How does a nanobody grip a surface that is both greasy and polar? On this bacterial sulfurtransferase, a helix presents aromatic and aliphatic side chains alongside a lysine, while neighbouring glycine-rich loops offer little besides backbone.

Target sequence: MGFWDFIFGAKKRQIQLFLENDAVILDVRTKKEFDAGAIPNSVHVPLQDLHNHIDKLKAMNTAFVVCCEAGVRASKAVKFLNINNIEATNGGGWHSLAKNYNLMN

Starting nanobody: EVQLVESGGGLVQPGRSLTLSCAASGFDDDNYGMGWYRQAPGKQRELVAAIFDGITEYADSVKGRFTISRDNAKNSIYLQMNSLRPEDTALYYCAAREEGADDLYWGQGTQVTVSS

Structure prediction before any mutation:
Amino acid sequence: MGFWDFIFGAKKRQIQLFLENDAVILDVRTKKEFDAGAIPNSVHVPLQDLHNHIDKLKAMNTAFVVCCEAGVRASKAVKFLNINNIEATNGGGWHSLAKNYNLMN
Amino acid sequence: EVQLVESGGGLVQPGRSLTLSCAASGFDDDNYGMGWYRQAPGKQRELVAAIFDGITEYADSVKGRFTISRDNAKNSIYLQMNSLRPEDTALYYCAAREEGADDLYWGQGTQVTVSS
């Protein structure tokens, strides 16, 4: 197993474990982006509003796979959620996440 | 277009430290891994360290001496090289690889020379 295969494989295993344990998809894109297309059953909270929704997200008692358009906003969101003791992992861009884990069904 | 720009190379004495930097631009998202390769004269280019989403791997020859880190806000990675040895002398290349692809992006390289 090469270095790249190990590193990418470790991320894939983490996301798979989250999804197997019923993690919720959290989409942190703008409303306009979300309305144009999104993963079914995902929760939508734009990144700039995330701080206002922490208590609500905690009350869900679940882990999150966070996505956005390109992954950068999702990375920021994951950091903020983890600091607030909400379990989250970066799912990257929503289209690739949906494709790679067959989430459009 | 994707660009990787290395900096921080130089001449150092054995046992000293050096930090390499690489700035990435031109990617559409952050769903790519980054790493450092090195090539000594007459040898094949070898992977030194790689990082993706906080997960790191190192070549055995540098474990415990080198540390890779990533700042996604700056689209940059760093290689902290401690306890440098003459055998660490090489041209160091920044590289990036998109998940699921075989293609690698390469920087121009930065020279590290460890000599008395």

Every structure and outcome here is a computer model's view of the interface, not a laboratory measurement. Numbering runs sequentially along each chain, without an antibody scheme. The starting nanobody is our first working design.

## Trial 1

What happens when E57D shortens an acidic side chain in CDR2? Predicted affinity is about the same, so E57 stays. Both residues rest against target F3, F6 and I7, suggesting that the extra carbon adds little.

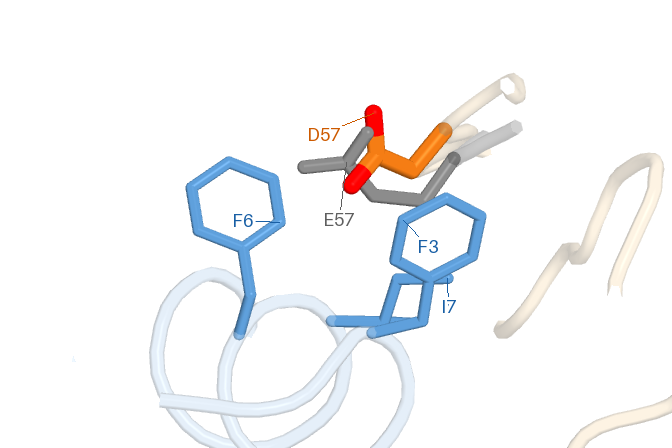
E57D beside target F3, F6 and I7, with the old side chain gray, the new one orange and target residues blue. Here and below, any dashes link polar atoms that lie close in one sampled model; the text goes by what most predictions agree on, which may be fewer bonds.

## Trial 2

How does G33L+D53E fare? It ranks worse. Binder G33 in CDR1 grazes target W4 and F8, and D53 in CDR2 grazes target K11 and N90. The variant cannot be placed reliably, so crowding by leucine is only a possibility.

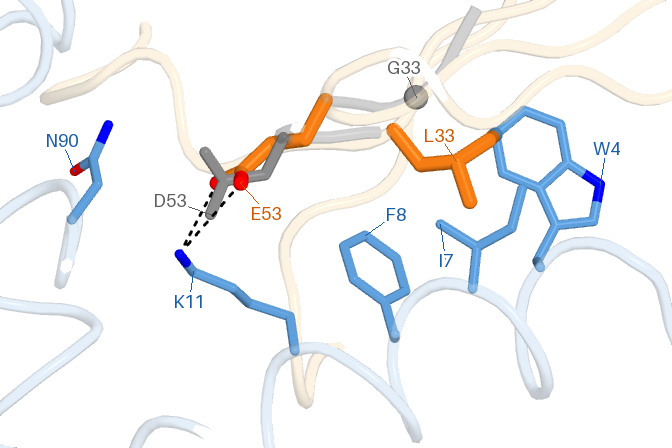
G33L+D53E near target W4, F8, K11 and N90.

## Trial 3

What if F52D trades a CDR2 ring for an acid? The variant is predicted to bind more weakly. F52 lies against target I7, F8 and K11. Aspartate's position is uncertain, but it probably cannot replace that nonpolar cover, even with a lysine nearby.

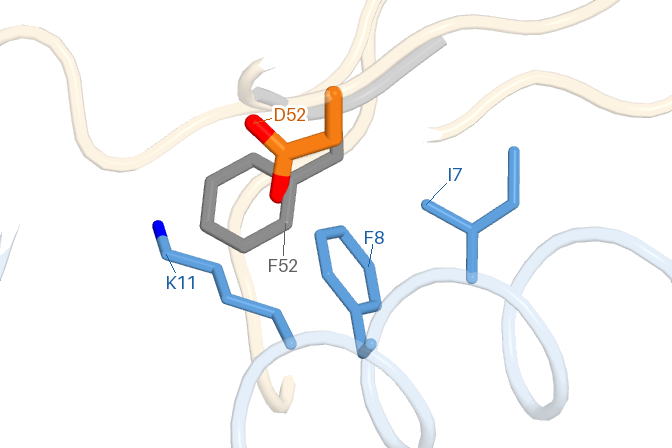
F52D beside target I7, F8 and K11.

## Trial 4

What does D30W+I51M do? Predicted affinity increases, and both changes enter the working design. In CDR1, D30 only brushes target V72 and S75, whereas W30 spreads across target K11, G71, V72, N90 and G92. Position 51 in CDR2 skims target I7 either way, and binder R97 loses its contact with target F8.

A broad ring suits the exposed backbone of glycine-rich loops, making tryptophan the likelier contributor, though neither change is tested alone.

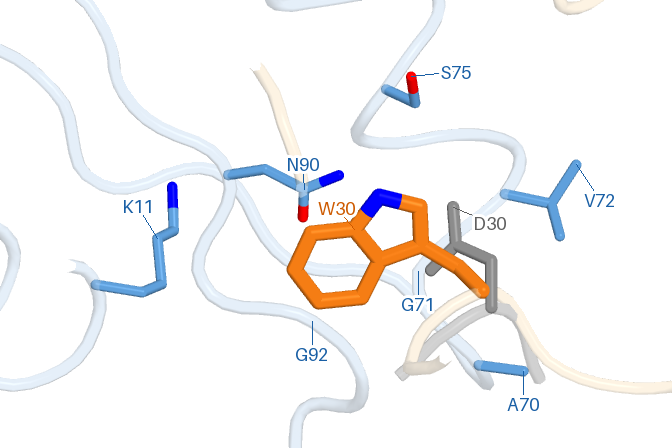
D30W among target K11, G71, V72, S75, N90 and G92.

## Trial 5

Does G33Y+R97L help or hurt? It ranks far worse, with no dependable binding geometry. R97 in CDR3 leans on target W4, and binder G33 sits just beside target W4 and F8. Tyrosine may not fit there, although losing arginine could also matter.

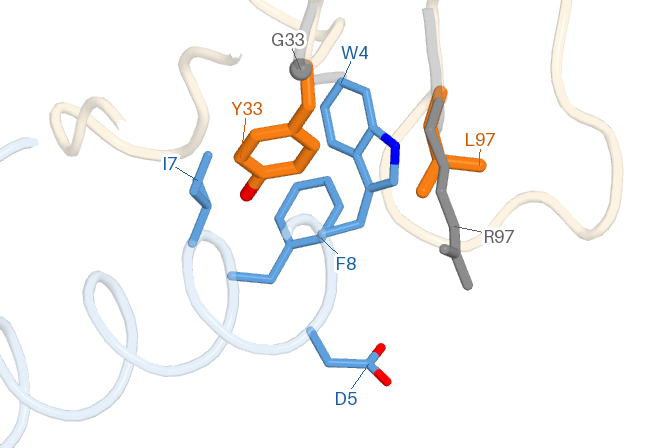
G33Y+R97L overlaid on the earlier design's pose, near target W4, D5, I7 and F8.

## Trial 6

Where does F52V+E98F lead? It is expected to reduce affinity. V52 keeps phenylalanine's contacts with target I7 and F8 but no longer reaches K11. Position 98 in CDR3 hardly meets target F8 in either form, so the shorter reach at 52 is a plausible cause.

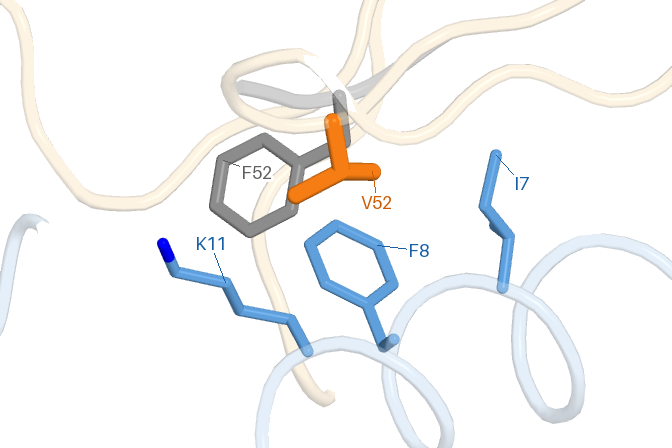
F52V beside target I7, F8 and K11.

## Trial 7

What about F52H+D53N, which roughly preserves both shapes? Predicted affinity decreases sharply. In the working design, F52 covers target I7, F8 and K11, while D53 forms a salt bridge with that lysine. The variant's placement is unresolved, but a more polar ring and a missing negative charge could undermine both interactions.

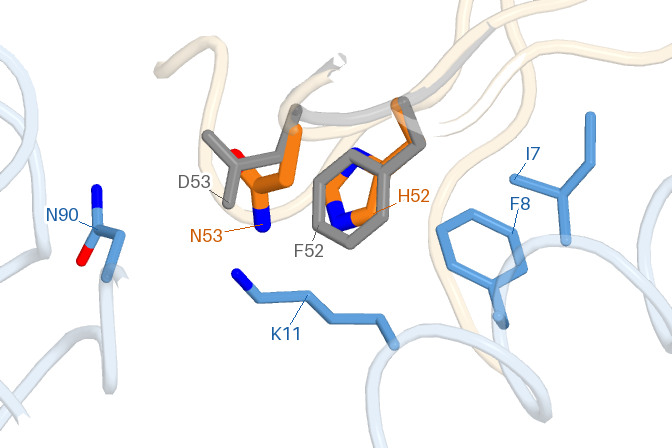
F52H+D53N laid onto the earlier design's pose, with target I7, F8, K11 and N90.

## Trial 8

How does E99L, from acid to hydrocarbon in CDR3, turn out? It ranks worse. E99 touches target F8, seemingly a natural partner for leucine. Yet the variant has no trustworthy pose, and the contacts do not explain the loss.

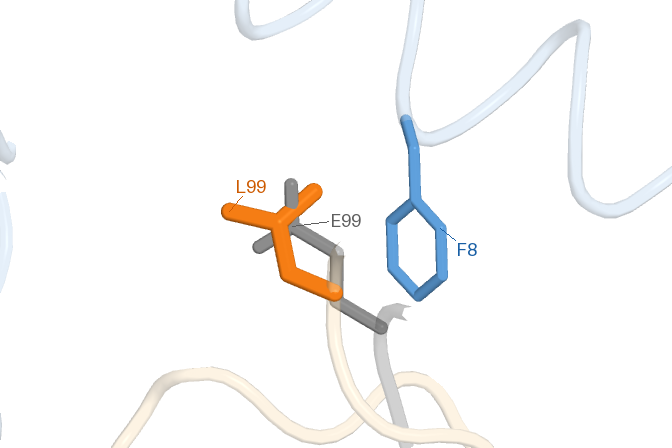
E99L beside target F8.

## Trial 9

What follows from A50K+I55Q in CDR2? This design is predicted to bind much more weakly. A50 sits against target W4, and I55 against target I7, A10 and K11. The new contacts are unclear, but longer, polar side chains probably suit this largely greasy face poorly.

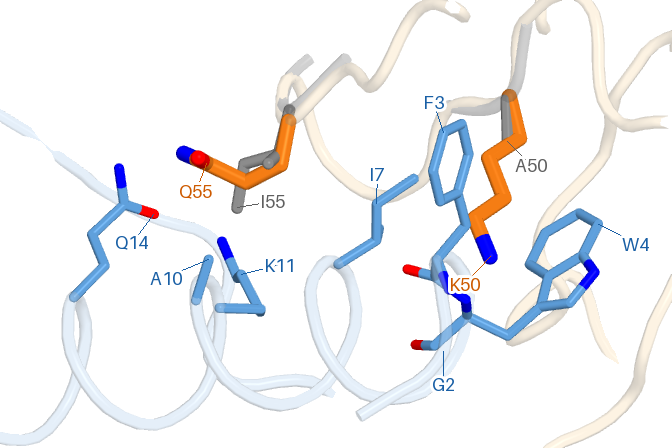
A50K+I55Q superimposed on the earlier design's pose, near target W4, I7, A10 and K11.

## Trial 10

What happens when two earlier changes meet in E57D+R97L? Predicted affinity decreases. D57 keeps target F6 and I7 but loses F3, L97 still meets target W4, and binder W30 gains target S75. Since E57D alone is neutral in the starting design, suspicion falls on R97L or the combination.

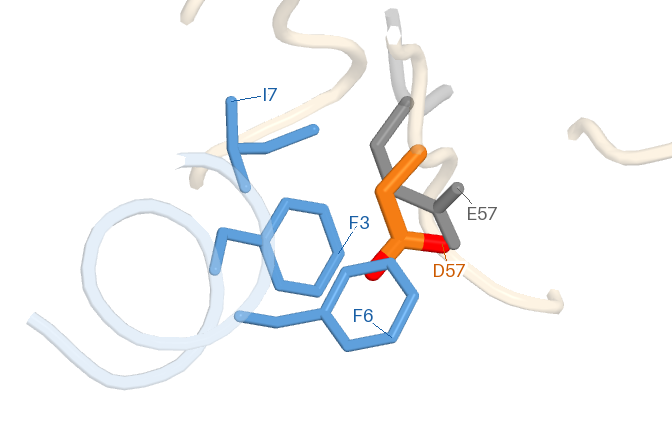
E57D beside target F3, F6 and I7.

## Trial 11

What does I55R do on its own? It is expected to reduce affinity greatly. Isoleucine nestles among target I7, A10 and K11. The variant finds no convincing position, perhaps because arginine brings bulk and positive charge close to that lysine.

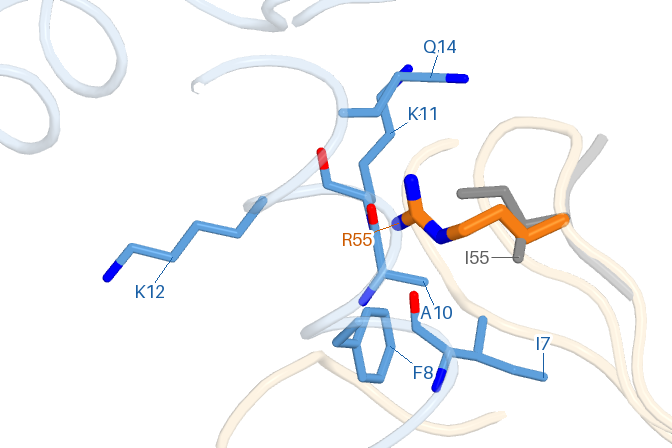
I55R overlaid on the earlier design's pose, near target I7, A10, K11 and Q14.

## Trial 12

How does proline fare in F52P? It ranks far worse, and its placement is uncertain. Proline removes the aromatic ring that covers target I7, F8 and K11, and may also distort the CDR2 backbone.

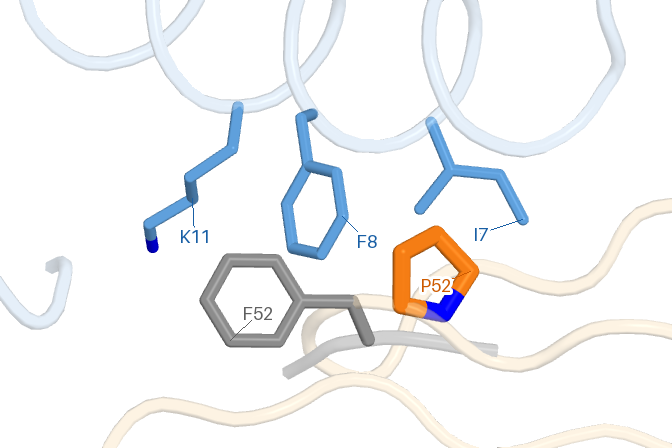
F52P laid onto the earlier design's pose, beside target I7, F8 and K11.

## Trial 13

What if I55A+E57Y shrinks one side chain and enlarges another? Predicted binding is much weaker, with no reliable geometry. Alanine may give up isoleucine's hold on target I7, A10 and K11, while tyrosine may crowd target F3, F6 and I7, where glutamate fits.

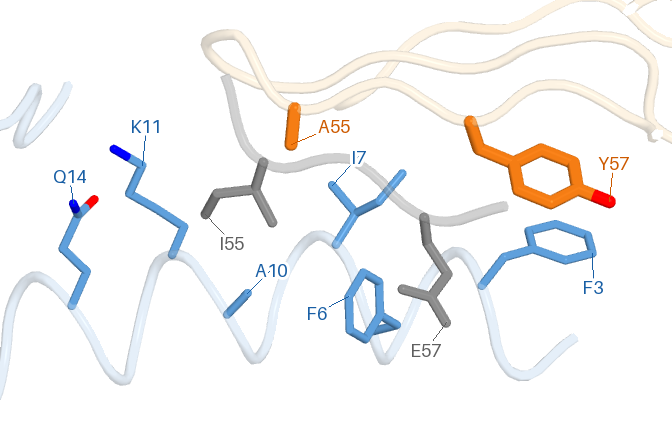
I55A+E57Y near target F3, F6, I7, A10 and K11.

## Trial 14

And how does G35S+E57Y compare with the working design? It too ranks far worse and cannot be positioned with confidence. G35 in CDR1 lightly touches target W4, so even serine might be cramped. Tyrosine replaces binder E57 in both this trial and the previous one, making it suspect, though it is never isolated.

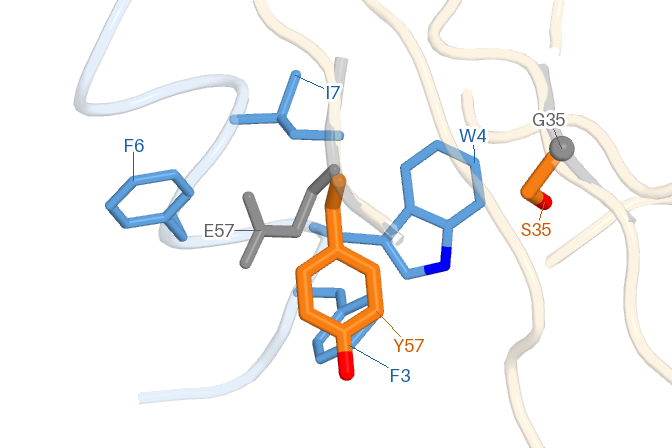
G35S+E57Y superimposed on the earlier design's pose, with target F3, W4, F6 and I7.

## Trial 15

What comes of W30Q+D53Y, which removes one aromatic and adds another? Predicted affinity holds roughly level, and the working design stays. Q30 keeps target G71 and V72, loses K11, N90 and G92, and makes a backbone-to-backbone hydrogen bond with target A70.

Y53 gives up the salt bridge but covers target K11, N90 and G92, with a backbone hydrogen bond to K11. Binder R97 also regains target F8. Tyrosine seems to take over the surface that tryptophan vacates.

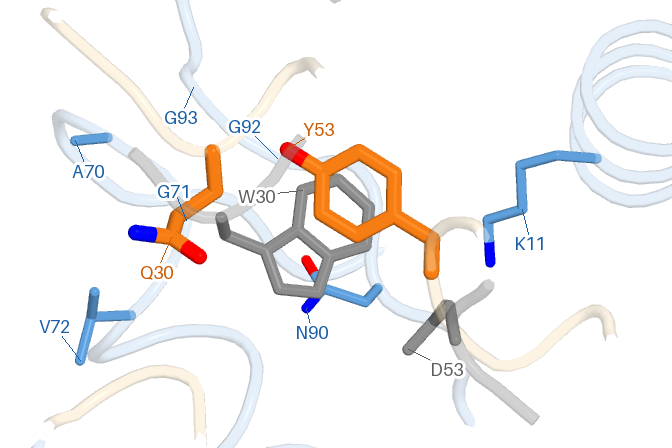
W30Q+D53Y among target K11, A70, G71, V72, N90 and G92.

## Trial 16

What does reversing a CDR3 charge with E98R do? The variant is predicted to bind more tightly and becomes the working design. Both side chains only graze target F8, so direct contacts do not explain the gain.

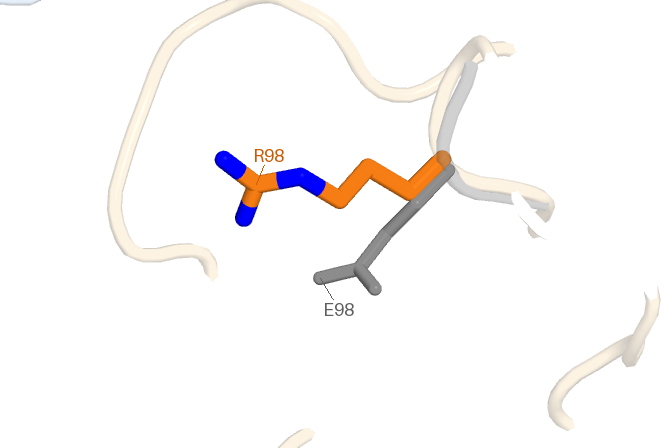
E98R, with no target residue close enough to be drawn.

## Trial 17

What if E57A+E99D shortens two side chains? The pair is expected to enhance affinity, and both changes are kept. A57 still meets target F3, F6 and I7, and D99 still meets target F8. Removing a charge beside nonpolar residues may lower the cost of shedding water, but the two effects cannot be separated.

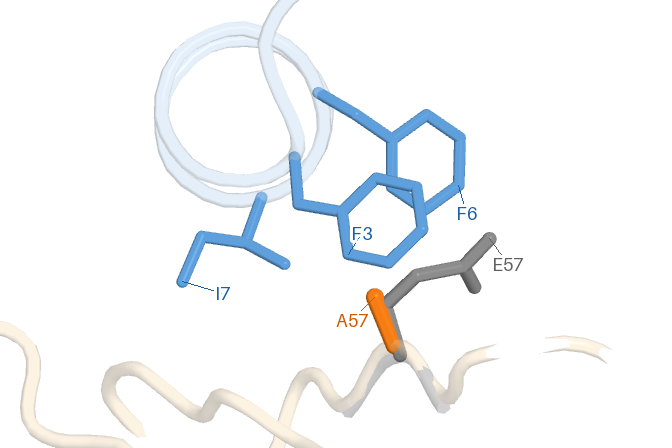
E57A beside target F3, F6 and I7.

## What this target wants

The best design carries D30W+I51M+E57A+E98R+E99D. It ranks far better than the start, with moderate confidence in its predicted interface.

Final sequence: EVQLVESGGGLVQPGRSLTLSCAASGFDDWNYGMGWYRQAPGKQRELVAAMFDGITAYADSVKGRFTISRDNAKNSIYLQMNSLRPEDTALYYCAARRDGADDLYWGQGTQVTVSS

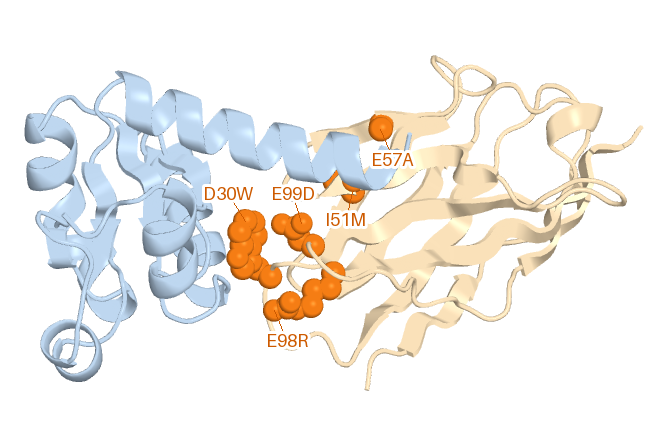
The final complex, with the target pale blue, the binder pale orange and side chains that differ from the start as orange spheres.

The predictions favor nonpolar cover for the target helix from F3 to K11. Binder F52 and I55 appear central, since every variant replacing either ranks worse. Binder A50, R97 and L104 surround target W4, binder Y37 hydrogen-bonds to it, and binder L47 meets target F3.

For the target's loops, the predictions favor an aromatic over N90 and G92. Binder W30 supplies one while D53 pairs with target K11, and binder Q30 with Y53 does about as well. They also favor arginine at binder position 98, and A57 together with D99.

In the binder, they argue against charged or polar replacements at 52 and 55, proline at 52, and leucine at 99. Larger residues at 33, 35 and 50, tyrosine at 57 and leucine at 97 also look unfavorable, though that evidence comes only from paired changes.